# Designing a minibinder for a clostridial helix-turn-helix protein

A single tryptophan stood out in the target, a helix-turn-helix domain-containing protein from Clostridia. It sat at the start of a helix, with a lysine-bearing loop just before it and a largely hydrophobic stretch after it. This was the setting for a series of substitutions in an 87-residue, four-helix minibinder. All structures were computed, and every change in binding reflects how a structure prediction model rated the interface, not a measurement.

Target sequence: MYDDKAKIRDELIMTLTAELPVMRARLGMSQEVMASAIGVSRQTYSAIETRTKKMSWTMFMALIAVLDMNEATSVMLDQIPDFIQTIRQLTEKK

Starting binder: SAERRAFLKAGVVAAWYERYKKRGKSFAKARRNVQIVLNLSDDEFARLKEIADEHFSFEDDPDFNPDDFADDAKLEEVLARIRRRNQ

In the starting model, the binder's first helix lay against the target's later helices, while a long loop between binder helices 3 and 4 ran past the target's Trp57 and on to its Gly39. Each trial was built on the best design so far, the incumbent, and compared with it.

## Trial 1: D63I

With D63I, in the long loop, the binder was predicted to bind about as well as before. Asp63 had touched the target's Ser56 and formed a salt bridge with its Lys54, but also lay near its negatively charged Asp10. Isoleucine made no lasting contact. Losing an attraction and a repulsion together may have evened out.

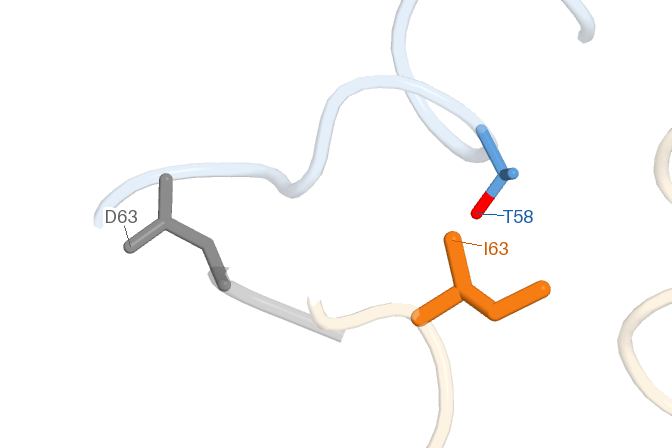
D63I near target Thr58, with the old binder overlaid on the new pose, the old side chain in gray, the new in orange and the target in blue. Only one of the repeated predictions is pictured each time, with dashes for its possible hydrogen bonds; the text follows the consensus of the predictions, so the two can differ.

## Trial 2: D63E

D63E also left predicted binding essentially unchanged. The longer glutamate still rested against the target's Lys54 and Ser56, but had neither the salt bridge nor the close approach to target Asp10. The same trade could explain both results at this position.

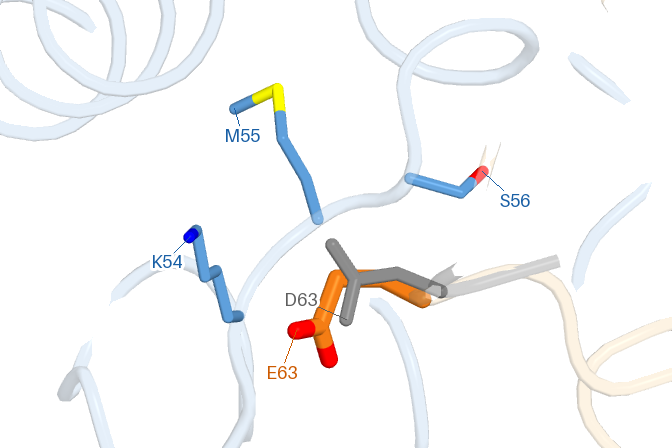
D63E beside target Lys54, Met55 and Ser56.

## Trial 3: R4N, F58M, K74Y and V78F

The combination of R4N in helix 1, F58M in the long loop, and K74Y and V78F in helix 4 was predicted to bind worse. In the incumbent, Arg4 formed salt bridges with target Asp68 and Asp78, Phe58 lay against target Trp57, Thr58 and Met61, Lys74 paired with target Glu32, and Val78 met target Ser36. The variant could not be placed reliably, so its contacts were unknown, and no single substitution could be blamed.

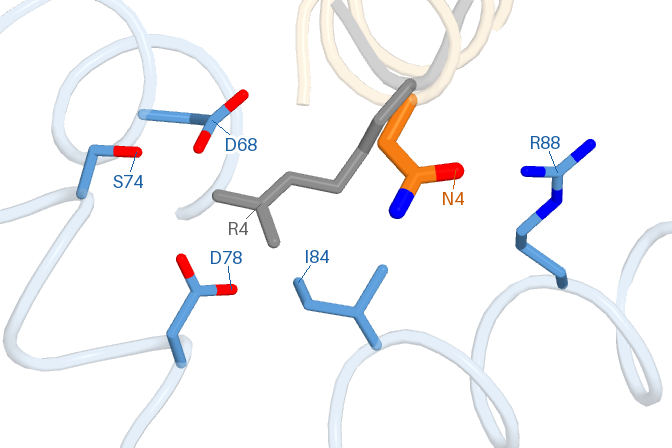
R4N overlaid on the earlier design's pose, with target Asp68, Ser74, Asp78, Ile84 and Arg88.

## Trial 4: E54H

E54H, in helix 3, made no appreciable difference to predicted binding. Glutamate had only grazed the target's Lys93, and histidine found no consistent partner, so there seemed to be little at stake here.

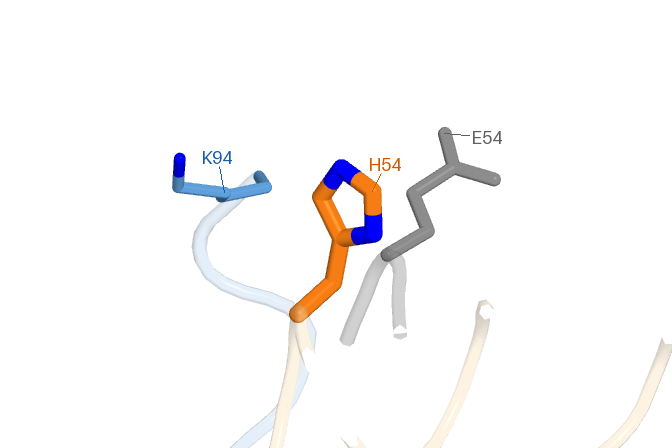
E54H with target Lys94.

## Trial 5: A70N

The loop variant A70N was predicted to bind much like the incumbent. Asparagine preserved alanine's backbone-to-backbone hydrogen bond with target Gly39 and added a hydrogen bond to the backbone of target Val40. Elsewhere, binder Phe7 and Lys74 lost touch with target Glu92 and Glu32, respectively. A new hydrogen bond often just replaces one to water, which may be why this one brought no benefit. The starting design remained the incumbent.

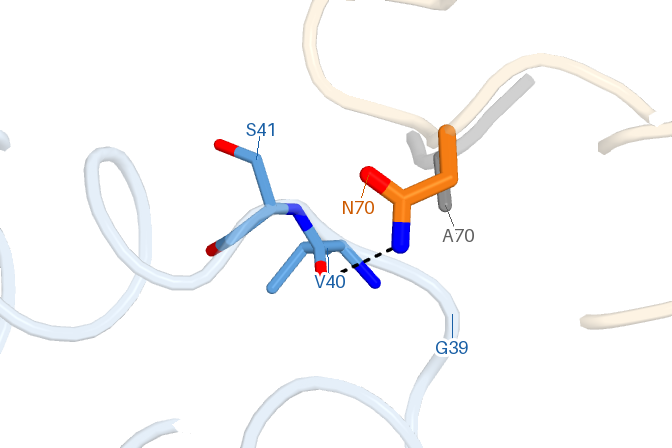
A70N alongside target Gly39, Val40 and Ser41.

## Trial 6: R19Q

R19Q, in helix 1, was predicted to bind better and became the incumbent. Arginine had donated a hydrogen bond to the backbone of target Ile38, whereas glutamine only brushed target Thr58. The salt bridge from binder Lys74 to target Glu32 also disappeared. These losses did not explain the gain, though a shorter, neutral side chain may have been easier to accommodate beside a partly hydrophobic surface.

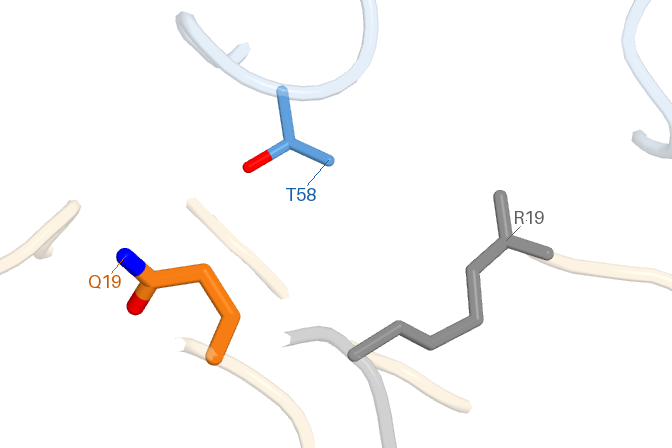
R19Q near target Thr58, with the old binder overlaid on the new pose.

## Trial 7: V37T

Predicted binding held steady with V37T, in helix 2. Valine had leaned on the target's Ile38, and the similarly sized but more polar threonine leaned on its neighbor Ala37. Binder Lys74 regained its salt bridge, while binder Glu3 came near the like charge of target Glu92. These small exchanges apparently balanced, and valine stayed.

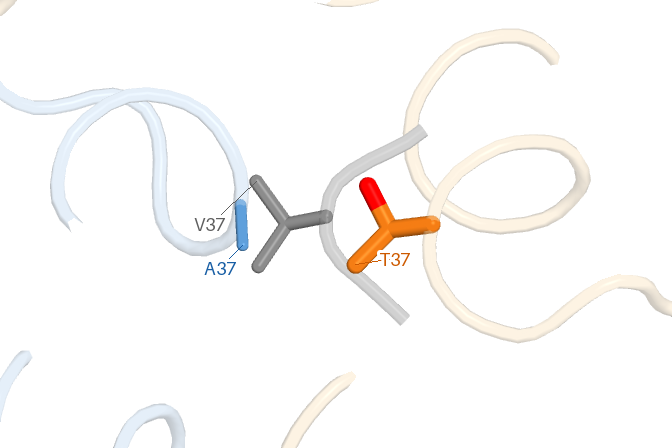
V37T near target Ala37, with the old binder overlaid on the new pose.

## Trial 8: F56Y

The binder carrying F56Y, early in the long loop, was predicted to bind neither better nor worse. Both rings rested on the target's Thr91, and the added hydroxyl picked up no new interaction.

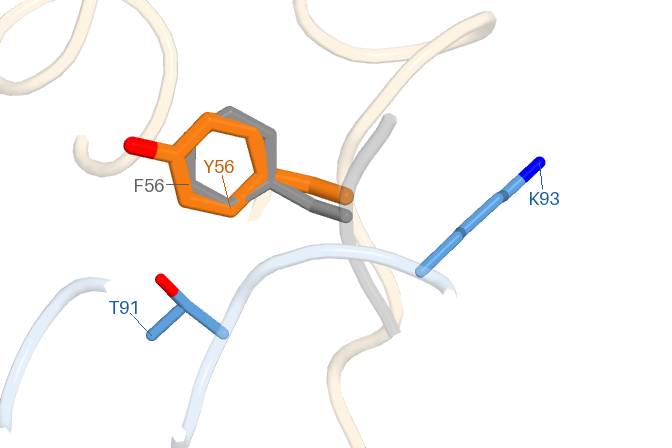
F56Y with target Thr91 and Lys93.

## Trial 9: D53W

D53W, in helix 3, left the binding prediction about where it was. Asp53 had hydrogen-bonded to target Lys93 through its own backbone, and tryptophan made only glancing contact with that lysine. Tolerance of so different a residue suggested that the side chain contributed little.

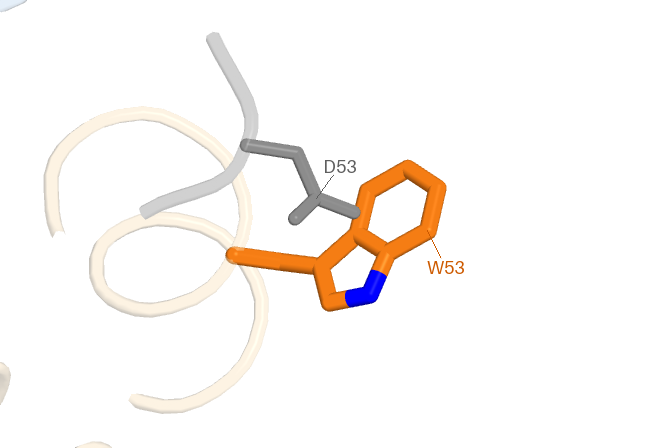
D53W, with no target residue close enough to be drawn.

## Trial 10: F69R

F69R, in the long loop, was predicted to bind worse. Phenylalanine had sat against the target's Val40, but arginine merely skimmed the target loop from Gly39 to Ser41. A charged, flexible side chain was probably a poor replacement for a ring covering a valine. A new hydrogen bond from binder Asp68 to target Thr44 and the return of binder Lys74's salt bridge did not compensate.

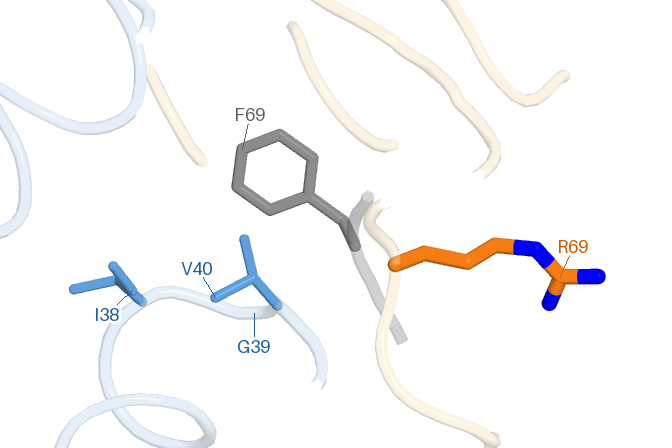
F69R beside target Ile38, Gly39 and Val40.

## Trial 11: D61T

With the loop substitution D61T, the design was predicted to bind far worse. Asp61 had hydrogen-bonded to the backbone of target Trp57 and Thr58 and to the Thr58 side chain. Threonine held none of these contacts, and binder Asp63 also came away from target Lys54 and Ser56.

The first turn of a helix exposes backbone NH groups, which are natural partners for a carboxylate. Aspartate probably capped the target helix in a way that neutral, branched threonine could not.

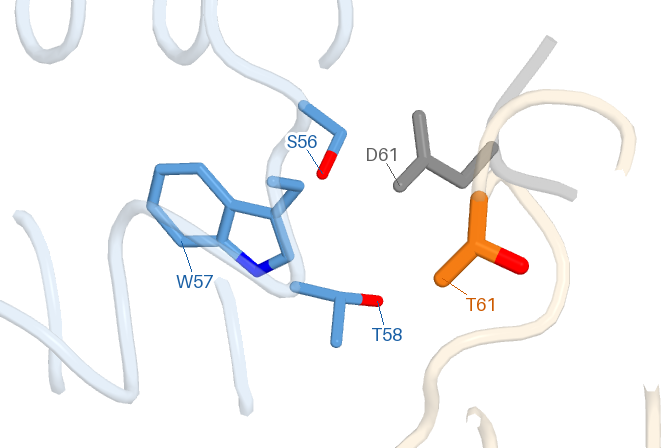
D61T with target Ser56, Trp57 and Thr58.

## Trial 12: N33H

N33H, in helix 2, was predicted to bind far better, and it joined R19Q in the incumbent. Asparagine had made no regular contact, and histidine only lightly touched the target's Ile38 and Gly39. In binder helix 1, however, Trp16 now met target Ala62 and Gln19 settled against target Thr58. Histidine may have helped seat that neighboring helix, since its own contacts seemed too slight for so large a gain.

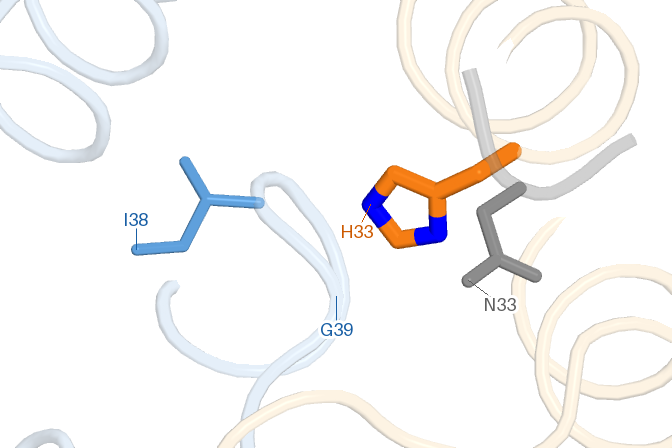
N33H near target Ile38 and Gly39.

## Trial 13: E44Q

The helix 3 variant E44Q was predicted to bind worse. Neither glutamate nor glutamine engaged the target, and the only contact lost was between binder Ser57 and target Lys93. The contacts offered no clear explanation, although the charge may have mattered within the binder.

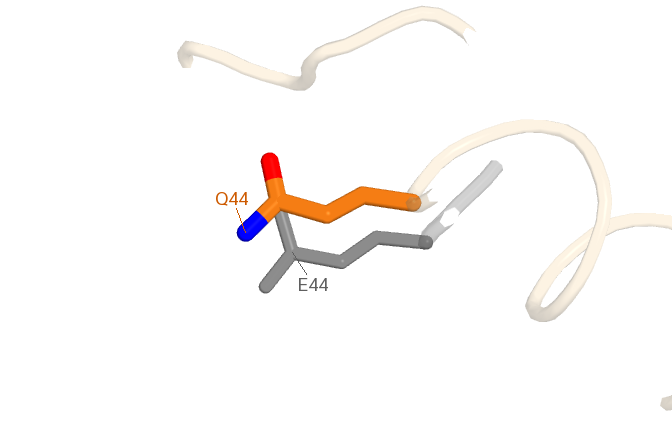
E44Q, with no target residue near enough to show.

## Trial 14: V34T

V34T, in helix 2, was predicted to bind on a par with the incumbent and was not kept. Neither side chain had a stable partner on the target. Binder His33 gained hydrogen bonds to the backbone of target Ser36 and Ala37, while binder helix 1 gained contact with target Ile38 but lost some with target Thr58 and Met61. The interface appeared to rearrange without net benefit.

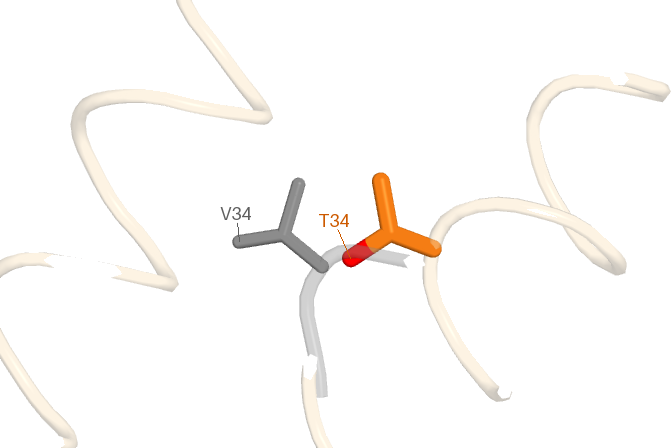
V34T, with no target residue within drawing distance.

## Trial 15: R4N

On its own, R4N in helix 1 was predicted to bind far worse. Arginine had formed salt bridges with the target's Asp68 and Asp78, hydrogen-bonded to its Ser74 and lain against its Ile84. Asparagine offered only a hydrogen bond to target Arg88, and the pose shifted.

Binder Arg5 took over the salt bridges without rescuing the prediction, which suggested that the placement of the positive charge mattered as well as its presence. R4N may therefore have contributed to the result of trial 3.

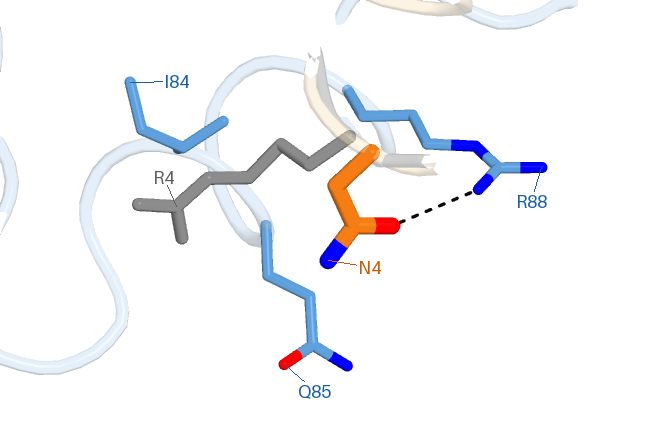
R4N with target Ile84, Gln85 and Arg88, the old binder overlaid on the new pose.

## Trial 16: F58L

F58L, in the long loop, gave a design predicted to bind far worse. The phenylalanine ring had nestled among the target's Trp57, Met61 and Thr91, whereas leucine kept no dependable contact. A new salt bridge from binder Glu59 to target Lys5 did not offset this. Being hydrophobic was apparently insufficient, and the patch probably needed the reach and flat face of the ring.

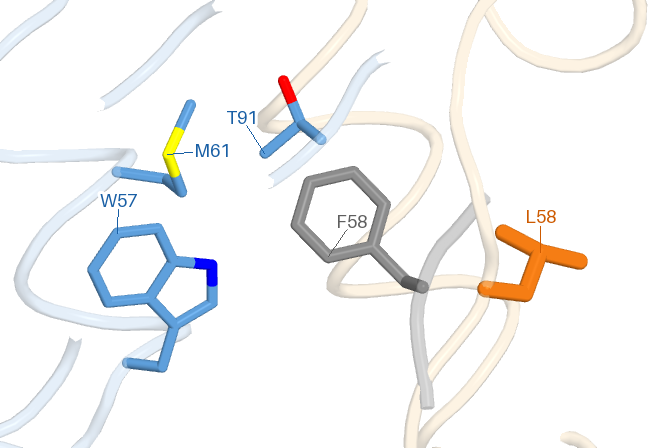
F58L among target Trp57, Met61 and Thr91.

## Trial 17: F7Y, L8F, V12S and K74E

Together, F7Y, L8F and V12S in helix 1 and K74E in helix 4 were predicted to bind better, and all were carried forward. Binder Tyr7 kept the old ring's contacts with target Arg88 and Glu92, adding hydrogen bonds to target Thr91 and the Glu92 backbone. Binder Phe8 retained leucine's contacts with target Ile64, Ala65 and Asp68 and also reached its Met61, Ile84 and Ile87.

Ser12 of the binder only grazed target Met61, where valine had rested, and position 74 had no firm contact before or after. Fuller hydrophobic packing and the new hydrogen bonds were plausible sources of the gain, but none of these substitutions was tested alone.

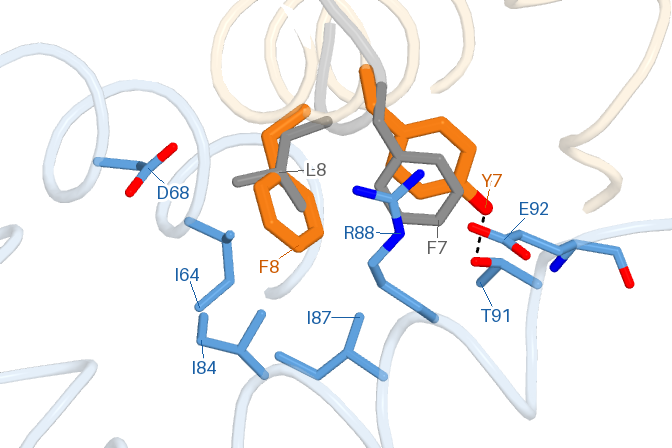
L8F and F7Y with target Ile64, Asp68, Ile84, Ile87, Arg88, Thr91 and Glu92.

## Trial 18: F64Y

F64Y, in the long loop, was predicted to bind worse. Phenylalanine had pressed against target Thr58, while tyrosine just brushed target Ser56. Binder Ala15 and Asp61 also lost contact with target Ala62 and Ser56, respectively. The hydroxyl may have unsettled the surrounding packing, since losing the ring's contact with Thr58 had carried no evident cost in trials 1 and 2.

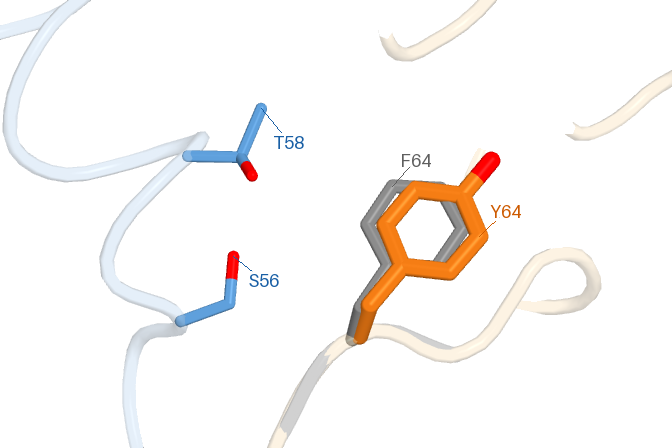
F64Y beside target Ser56 and Thr58.

## The resulting design

The best design came from trial 17 and carried F7Y, L8F, V12S, R19Q, N33H and K74E. It was predicted to bind far better than the starting binder, with a confidently modelled interface.

Final binder: SAERRAYFKAGSVAAWYEQYKKRGKSFAKARRHVQIVLNLSDDEFARLKEIADEHFSFEDDPDFNPDDFADDAELEEVLARIRRRNQ

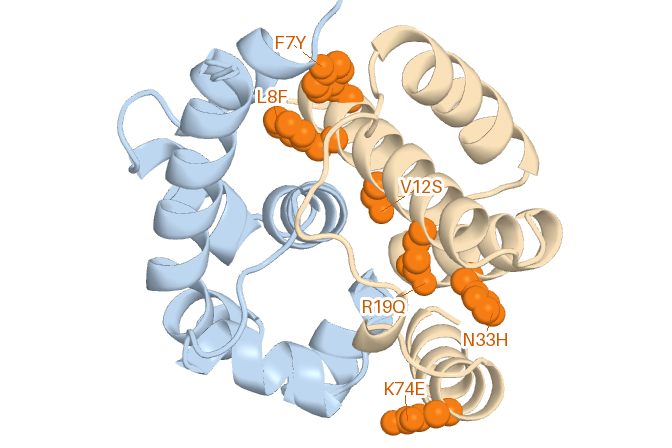
The whole final complex, with the target in pale blue, the binder in pale orange and side chains that differ from the start as orange spheres.

## What this target wants from a binder

The predictions most strongly favored keeping three binder anchors: Arg4, a long cation reaching target Asp68 and Asp78; Phe58, an aromatic ring against target Trp57 and Met61; and Asp61, a carboxylate facing the backbone of target Trp57 and Thr58. They also preferred phenylalanine at binder position 69, over target Val40, and at position 64, over target Thr58.

Around those anchors, the predictions favored glutamine over arginine at binder position 19 and, by a large margin, histidine over asparagine at 33, though neither made much direct contact when introduced. Tyrosine at 7 and phenylalanine at 8 were favored as part of a group, supplying hydrogen bonds and hydrophobic bulk.

The changes to avoid, by these predictions, were replacing an anchor with a smaller or uncharged residue, putting arginine at binder position 69, adding a hydroxyl at 64 and neutralizing the binder's Glu44. The substitutions tried at 34, 37, 53, 54, 56, 63 and 70 made little difference to predicted binding, even when they added hydrogen bonds.